# Side-chain swaps in a minibinder against AlkB

The target is the alpha-ketoglutarate-dependent dioxygenase AlkB from Larsenimonas, possibly a single domain of it.

Target sequence: MTSHRVLEDWPLWYLPDALDGTRAWQVFEELLALPLWEQPDITLFGKRHPIPRQQIWMGDPDAAYRYSNQQFIPVAWHPTVASLRDGMIQLARQLLPDAPAFNSVLLNHYENGQHRMGWHSDNEPELGSKPVIASLSLGATRDFRLRRADPACRTLTPSFNIPLEHGSVLLMGPGVQTDWQHSLPPRQRHQSPRINLTFRHVFR

Starting binder, the first template: MEKFKEAIREVAKRFGLEVEEDPEEPSVVEVLSSGRSLAFISIKDGKAEPYYEQPDYENLEEIHKAFMEAFEEVERQ

The two are predicted to dock like this:
Amino acid sequence: MTSHRVLEDWPLWYLPDALDGTRAWQVFEELLALPLWEQPDITLFGKRHPIPRQQIWMGDPDAAYRYSNQQFIPVAWHPTVASLRDGMIQLARQLLPDAPAFNSVLLNHYENGQHRMGWHSDNEPELGSKPVIASLSLGATRDFRLRRADPACRTLTPSFNIPLEHGSVLLMGPGVQTDWQHSLPPRQRHQSPRINLTFRHVFR
Amino acid sequence: MEKFKEAIREVAKRFGLEVEEDPEEPSVVEVLSSGRSLAFISIKDGKAEPYYEQPDYENLEEIHKAFMEAFEEVERQ
């Protein structure tokens, strides 16, 4: 396993070859074909506003939680995704021996570069105070930006970009979601799709 | 395009919001509340259209009205 410690003071690793590229393409095509993809929308100001991505939320039956004014009930684990989950737990524990067993995954499908996700942290209370997150990327490479959550820290600890490659894993360990924000910025000229699997542990 | 961006900055300042631009995507402006993305505003074909990341944000309707009024004024120029 080849891994790169991305930050000296935070438990953040990039693993560019976490899943064999041929296998990663097979998984990509299998997941893309699932009939489970949803694009949630809301009505704002008399107009439908679908989120700029499609999603599948899988997990253990007791990993349900609310997000914004909607209840999310996970679907059962697809066998391929469950196999990936088990691999991600083992991979995470090689770098973080106390990493929890992941019981939840959010799949995001970015059809093209117009699909995006703005600046945020994964800090929902159900994730606990120091979440460990394993993010597997499939398909098109997309820019993933990171910055200090406190703007006063950004001069000394500058923002940076990680191009998240096909078959790669970004492991975000304890403290990262507290001290850092991330985004997947729009890249409107890109036409190729990406699927991201964000494995995490939802506490009850 | 620059007139729309100035309008975005004026509205954002009125509501205490931040504005961020990406040189690689000059036709898209991000509006933030306390560092968390609130909106992406796309500028194309002489129009500006917001997409809201936080649909339950307090005062979002007032903010949206202010953006649309400002954008309509730019369109008349």

All structures and effects on binding described here come from computation, not measurement.

## E25D/E49V/E53T

This triple mutant is predicted to bind far worse than the template. In the template, binder E25 lies against the target loop P186, R187 and Q188 and hydrogen-bonds to Q188. Binder E49 forms a salt bridge with target K47, while binder E53 only grazes target P52 and G118. The mutant cannot be placed reliably on the target, so there are no new contacts to compare. Three negative charges go at once, and no single swap can be blamed.

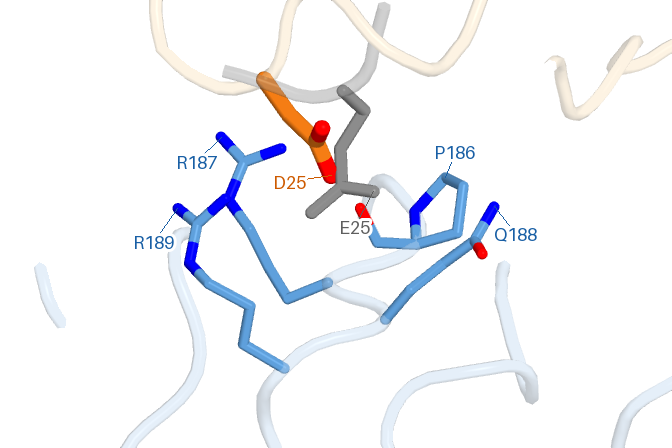
E25D beside target P186, R187, Q188 and R189, with the old side chain in gray, the new one in orange and target residues in blue. Throughout, dashed lines are the polar contacts of just the one model drawn; some don't hold up in repeat predictions, and the text doesn't count them.

## P26E

With P26E, the modelled interaction gets weaker. Neither side chain makes lasting contact with the target from this binder loop position. Nearby, however, binder E25 and S27 each lose a hydrogen bond to target Q188, and binder Y51 loses its bond to the backbone of target P50. Binder V28 gains contact with target P186 and Q188. The rigid proline may help orient its neighbours in this version of the loop.

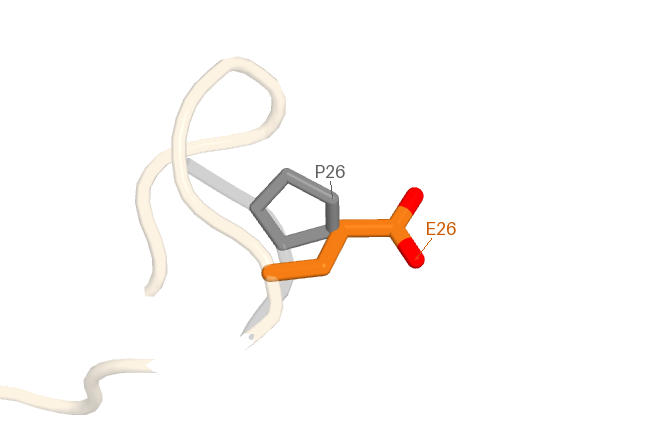
P26E, with no target residue near enough to draw.

## E24W

E24W is predicted to destabilize the complex. Binder E24, in the same loop, rests against target R187 and forms a salt bridge with it, although the like charge of target D143 is close. Tryptophan finds no stable partner, and binder Y51 also lets go of target P50. The attraction to the arginine probably outweighs the repulsion from the aspartate.

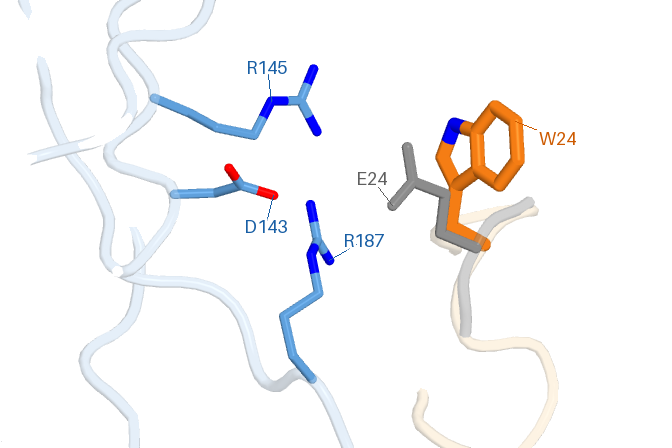
E24W with target D143, R145 and R187.

## E25Y

The E25Y mutant is predicted to bind worse. Tyrosine still covers target P186, R187 and Q188 and also reaches Q114, but it makes neither of the glutamate's hydrogen bonds to Q188. Binder S27 loses its bond to Q188 too, and binder Y51 leaves target P50. Broader contact seems a poor substitute for hydrogen bonding here.

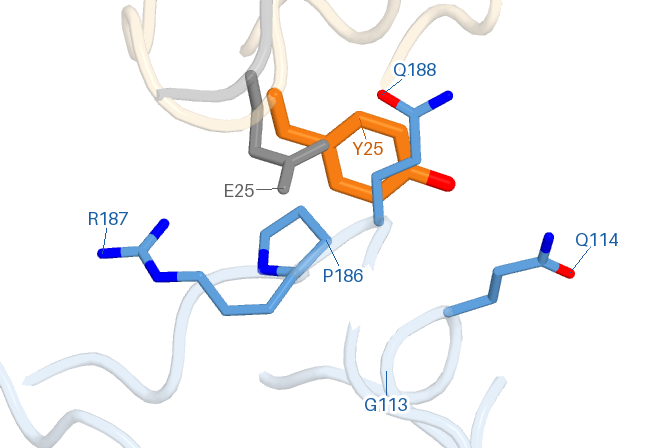
E25Y among target G113, Q114, P186, R187 and Q188.

## E25D

On its own, E25D makes the modelled interaction much weaker. Aspartate keeps the charge and still hydrogen-bonds to target Q188, but it misses that residue's backbone and no longer touches P186 or R187. Across the interface, binder Y51 loses target H49, and binder Y52 and L60 lose target F45. New contacts, including a salt bridge from binder E53 to target R53, do not compensate. Aspartate is one methylene shorter than glutamate, which suggests that reach matters. This swap could be enough to account for the earlier triple mutant's result.

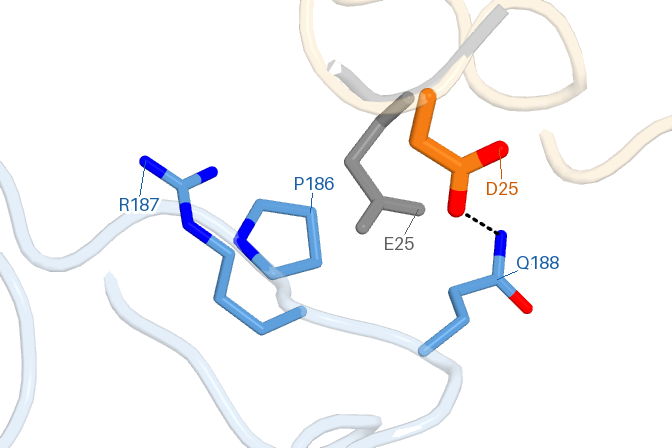
E25D against target P186, R187 and Q188.

## E25N

E25N is predicted to destabilize the complex greatly. Asparagine touches only target P186 and forms no hydrogen bond to Q188. Binder F40 also separates from P186, and binder Y51 from target P50. Both short side chains fare much worse than glutamate, while the longer tyrosine costs less, so position 25 appears to need length as well as suitable hydrogen bonding.

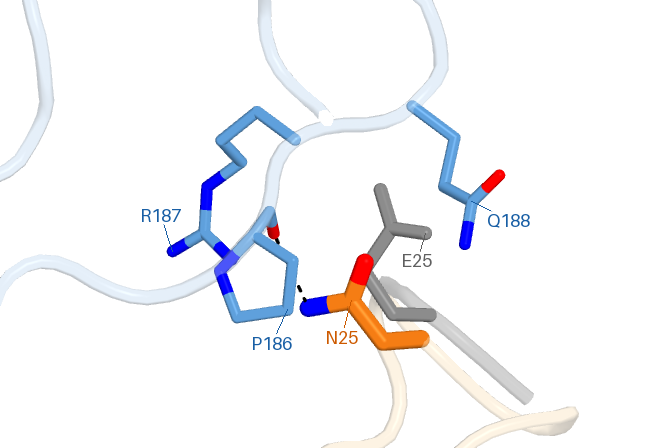
E25N next to target P186, R187 and Q188.

## E20W

The E20W mutant is predicted to bind better, and it becomes the template. On the binder's first strand, E20 hydrogen-bonds to target W119 and pairs with target R147. Tryptophan instead lies against target W119 and R145, and a broad aromatic ring generally suits both an indole and the flat, charged end of an arginine. Binder E18 takes over the salt bridge to R147 and adds one to target R154, which may explain why the lost charge is affordable. Binder V28 gains target P186, while binder E25 gives up P186, R187 and one hydrogen bond to Q188.

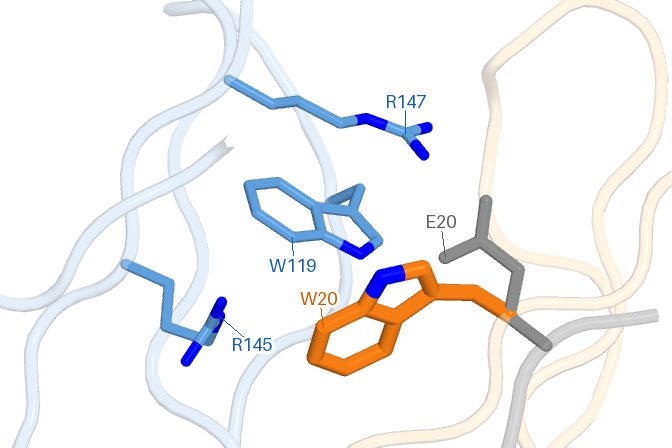
E20W with target W119, R145 and R147.

## W20F

W20F weakens the modelled interaction relative to the new template. Phenylalanine touches the same target residues, W119 and R145. Binder D22 even gains a salt bridge to R145, and binder E25 regains target P186, so the contacts do not explain the loss. The smaller ring may simply cover the patch less fully.

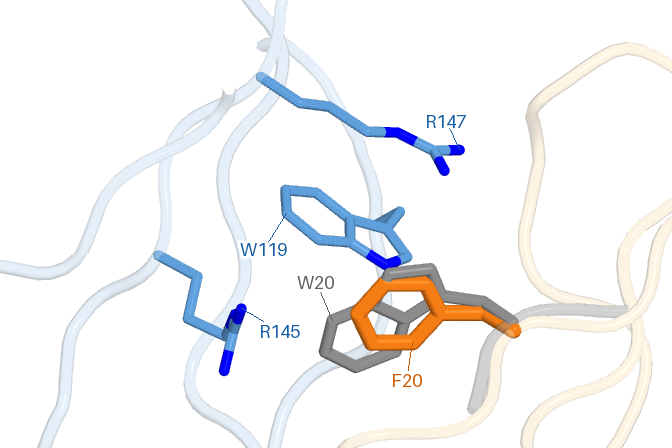
W20F beside target W119, R145 and R147.

## S42E

S42E is predicted to stabilize the complex and joins E20W in the template. Serine, on the binder's third strand, hardly reaches target Q188. The longer, charged glutamate forms a salt bridge with target R116, the likely source of the gain. Elsewhere, binder E25 meets target P186 and binder E49 pairs with target K47, while binder Y51 loses its hydrogen bond to target P50 and its contact with P52.

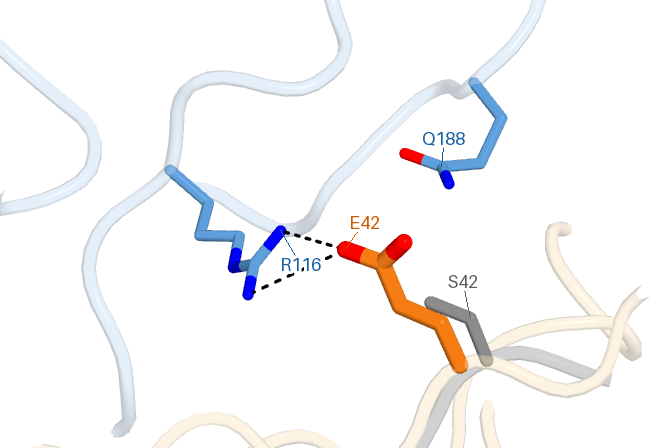
S42E with target R116 and Q188.

## W20E/F40M/E42T

The modelled interaction becomes far weaker with W20E/F40M/E42T. Binder E20 returns to its polar contacts with target W119 and R147, and binder E18 loses its salt bridges. At binder position 40, on the third strand, methionine keeps target R116 and P186 but misses G118. Threonine at 42 only brushes R116. Undoing both earlier gains plausibly explains much of the drop, and the cost of F40M cannot be separated out.

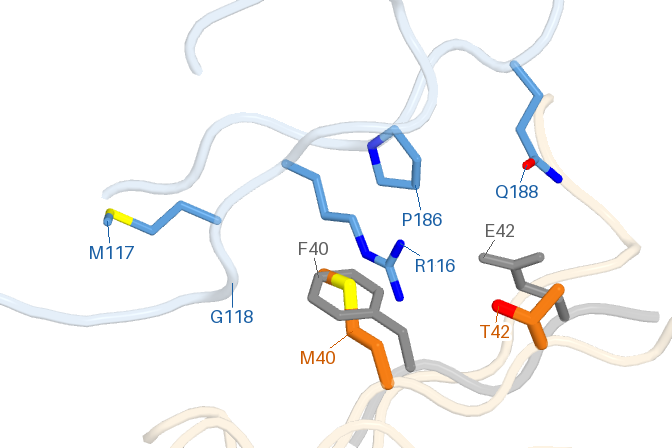
F40M and E42T near target R116, M117, G118, P186 and Q188.

## V28N/F40Q/P55W

Predicted binding is about the same for V28N/F40Q/P55W, so the template stays. Binder N28 keeps target P186 but loses Q188, and binder Q40 keeps target R116 and G118 but loses P186. In a binder loop, P55 touches target I42 and L44, whereas tryptophan spreads over target P40, D41, I42 and I51. Salt bridges shift too: binder E24 gains target R145, while binder E18 loses both partners and D22 loses target R187. Gains and losses may cancel, so none of these swaps is shown to be neutral alone.

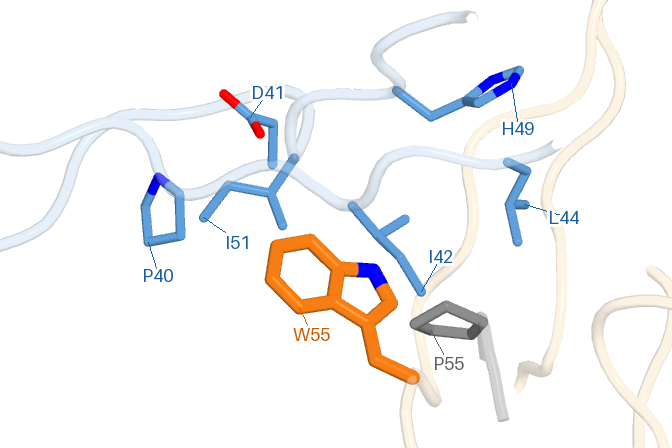
P55W among target P40, D41, I42, L44, H49 and I51.

## M68E

M68E leaves the modelled interaction essentially unchanged and is not kept. This position on the binder's second helix has no persistent target contact with either side chain, which probably explains why the added charge matters little.

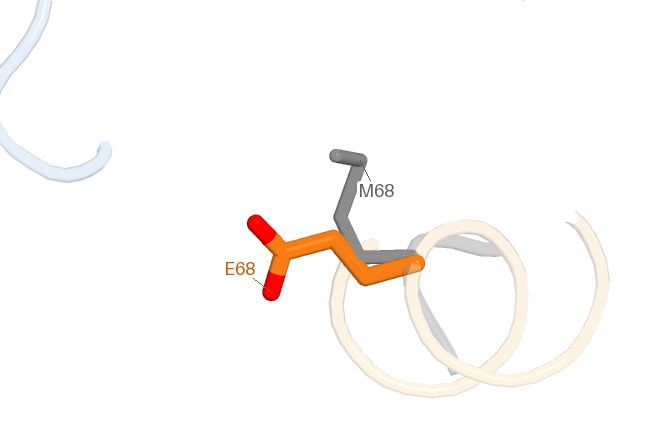
M68E, with no target residue within drawing distance.

## S33A

The S33A mutant is predicted to bind about as well as the template, which is retained. Neither serine nor alanine engages the target from this spot on the binder's second strand, so the hydroxyl appears dispensable for the interface.

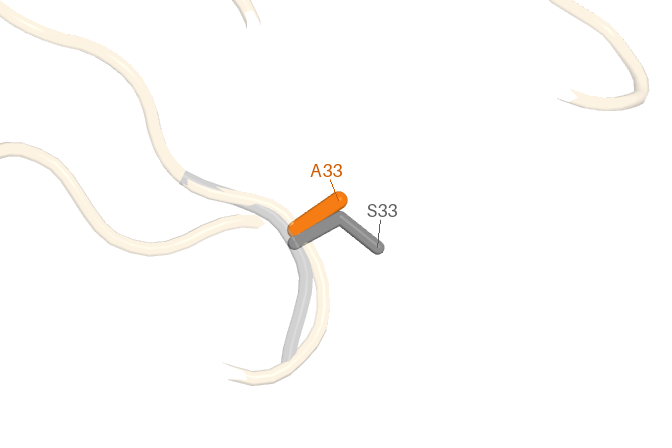
S33A, with no target residue close enough to show.

## E24K/E30K/L32H

Together, E24K/E30K/L32H are predicted to destabilize the complex severely. In the template, binder E24 pairs with target R187. Binder E30 and L32, on the second strand, both rest on target W119, and E30 also hydrogen-bonds to its backbone. The mutant docks differently, and none of the new side chains holds a target contact. Two acid-to-lysine reversals probably suit this arginine-rich surface poorly, and histidine is more polar than leucine, but their separate effects are unknown.

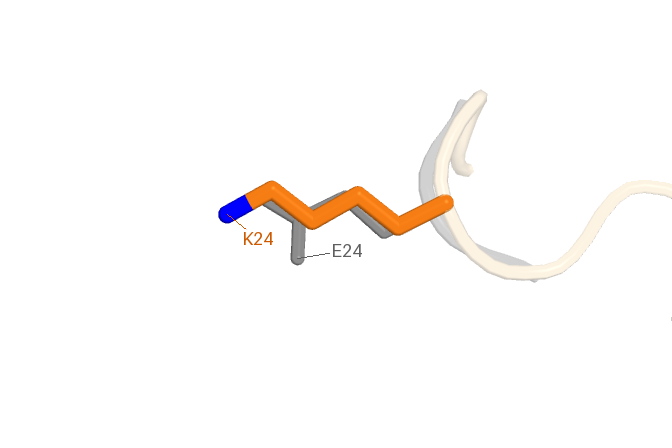
E24K, with the old binder overlaid on the new pose and no target residue near enough to draw.

## E24D/P26E/P55K

With E24D/P26E/P55K, the modelled interaction gets stronger, and all three swaps enter the template. Binder D24 remains near target D143 and keeps the salt bridge to R187, while adding one to target R145 and a hydrogen bond to target N161. Binder P23 also settles against R145, though binder E25 loses target P186. Binder E26 has no lasting partner, and binder K55 keeps target L44 but loses I42.

The aspartate's new contacts are a plausible explanation, but no mutant isolates it. P26E was unfavorable alone in the starting binder, so its cost is either outweighed here or dependent on its surroundings.

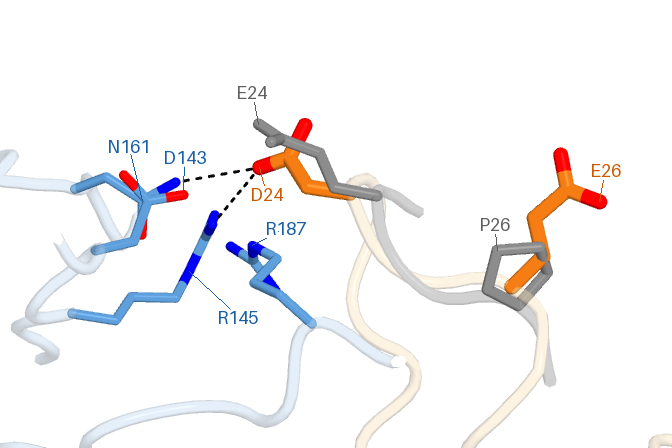
E24D and P26E with target D143, R145, N161 and R187.

## E30R/E42D/H64S

This mutant is predicted to bind far worse and is not kept. The binder sits differently on the target, and arginine at position 30 has none of the glutamate's hold on target W119. Binder D42 pairs with target R145 instead of R116. On the second helix, binder H64 lies against target F45, whereas serine touches target P158. These new partners probably reflect the displaced binder. Both mutants with a positive residue at 30 change pose, which casts suspicion on that reversal, although each carries other swaps.

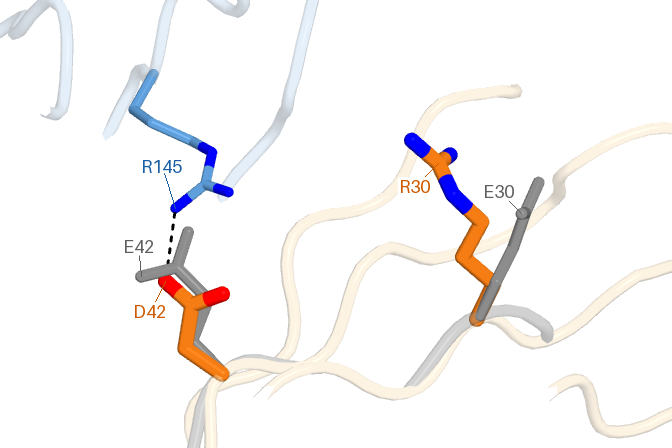
E42D and E30R with target R145, the old binder overlaid on the new pose.

## The resulting design and what the target wants

The best design carries E20W/E24D/P26E/S42E/P55K. It is predicted to bind far better than the starting binder, and its interface is modelled with confidence.

Final sequence: MEKFKEAIREVAKRFGLEVWEDPDEESVVEVLSSGRSLAFIEIKDGKAEPYYEQKDYENLEEIHKAFMEAFEEVERQ

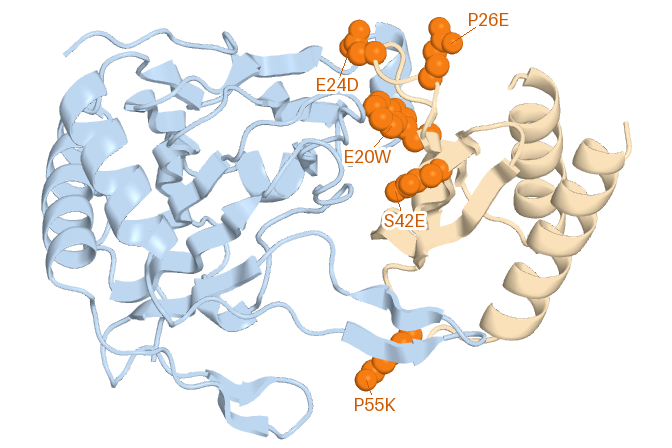
The whole final complex, with the target in pale blue, the binder in pale orange and side chains that differ from the start as orange spheres.

The predictions favor acidic binder residues facing the target's basic ones: E18 opposite R147 and R154, D22 and D24 opposite R145 and R187, E42 opposite R116, and E49 opposite K47. At binder position 20, against target W119 and R145, they prefer tryptophan to either glutamate or phenylalanine. At position 25 they favor glutamate, which reaches the backbone of target Q188.

Close packing completes the modelled interface. Binder E30 and L32 meet target W119, binder V28 and F40 cover target P186, and binder Y52, L60, E61 and H64 gather around target F45. None of these is swapped alone, so their ideal side chains are less certain.

The predictions argue against shortening binder E25, placing bulky aromatics at 24 or 25 and, more tentatively, putting positive charges at 24 or 30. The swaps tried at 33 and 68, which do not engage the target, offer no predicted benefit.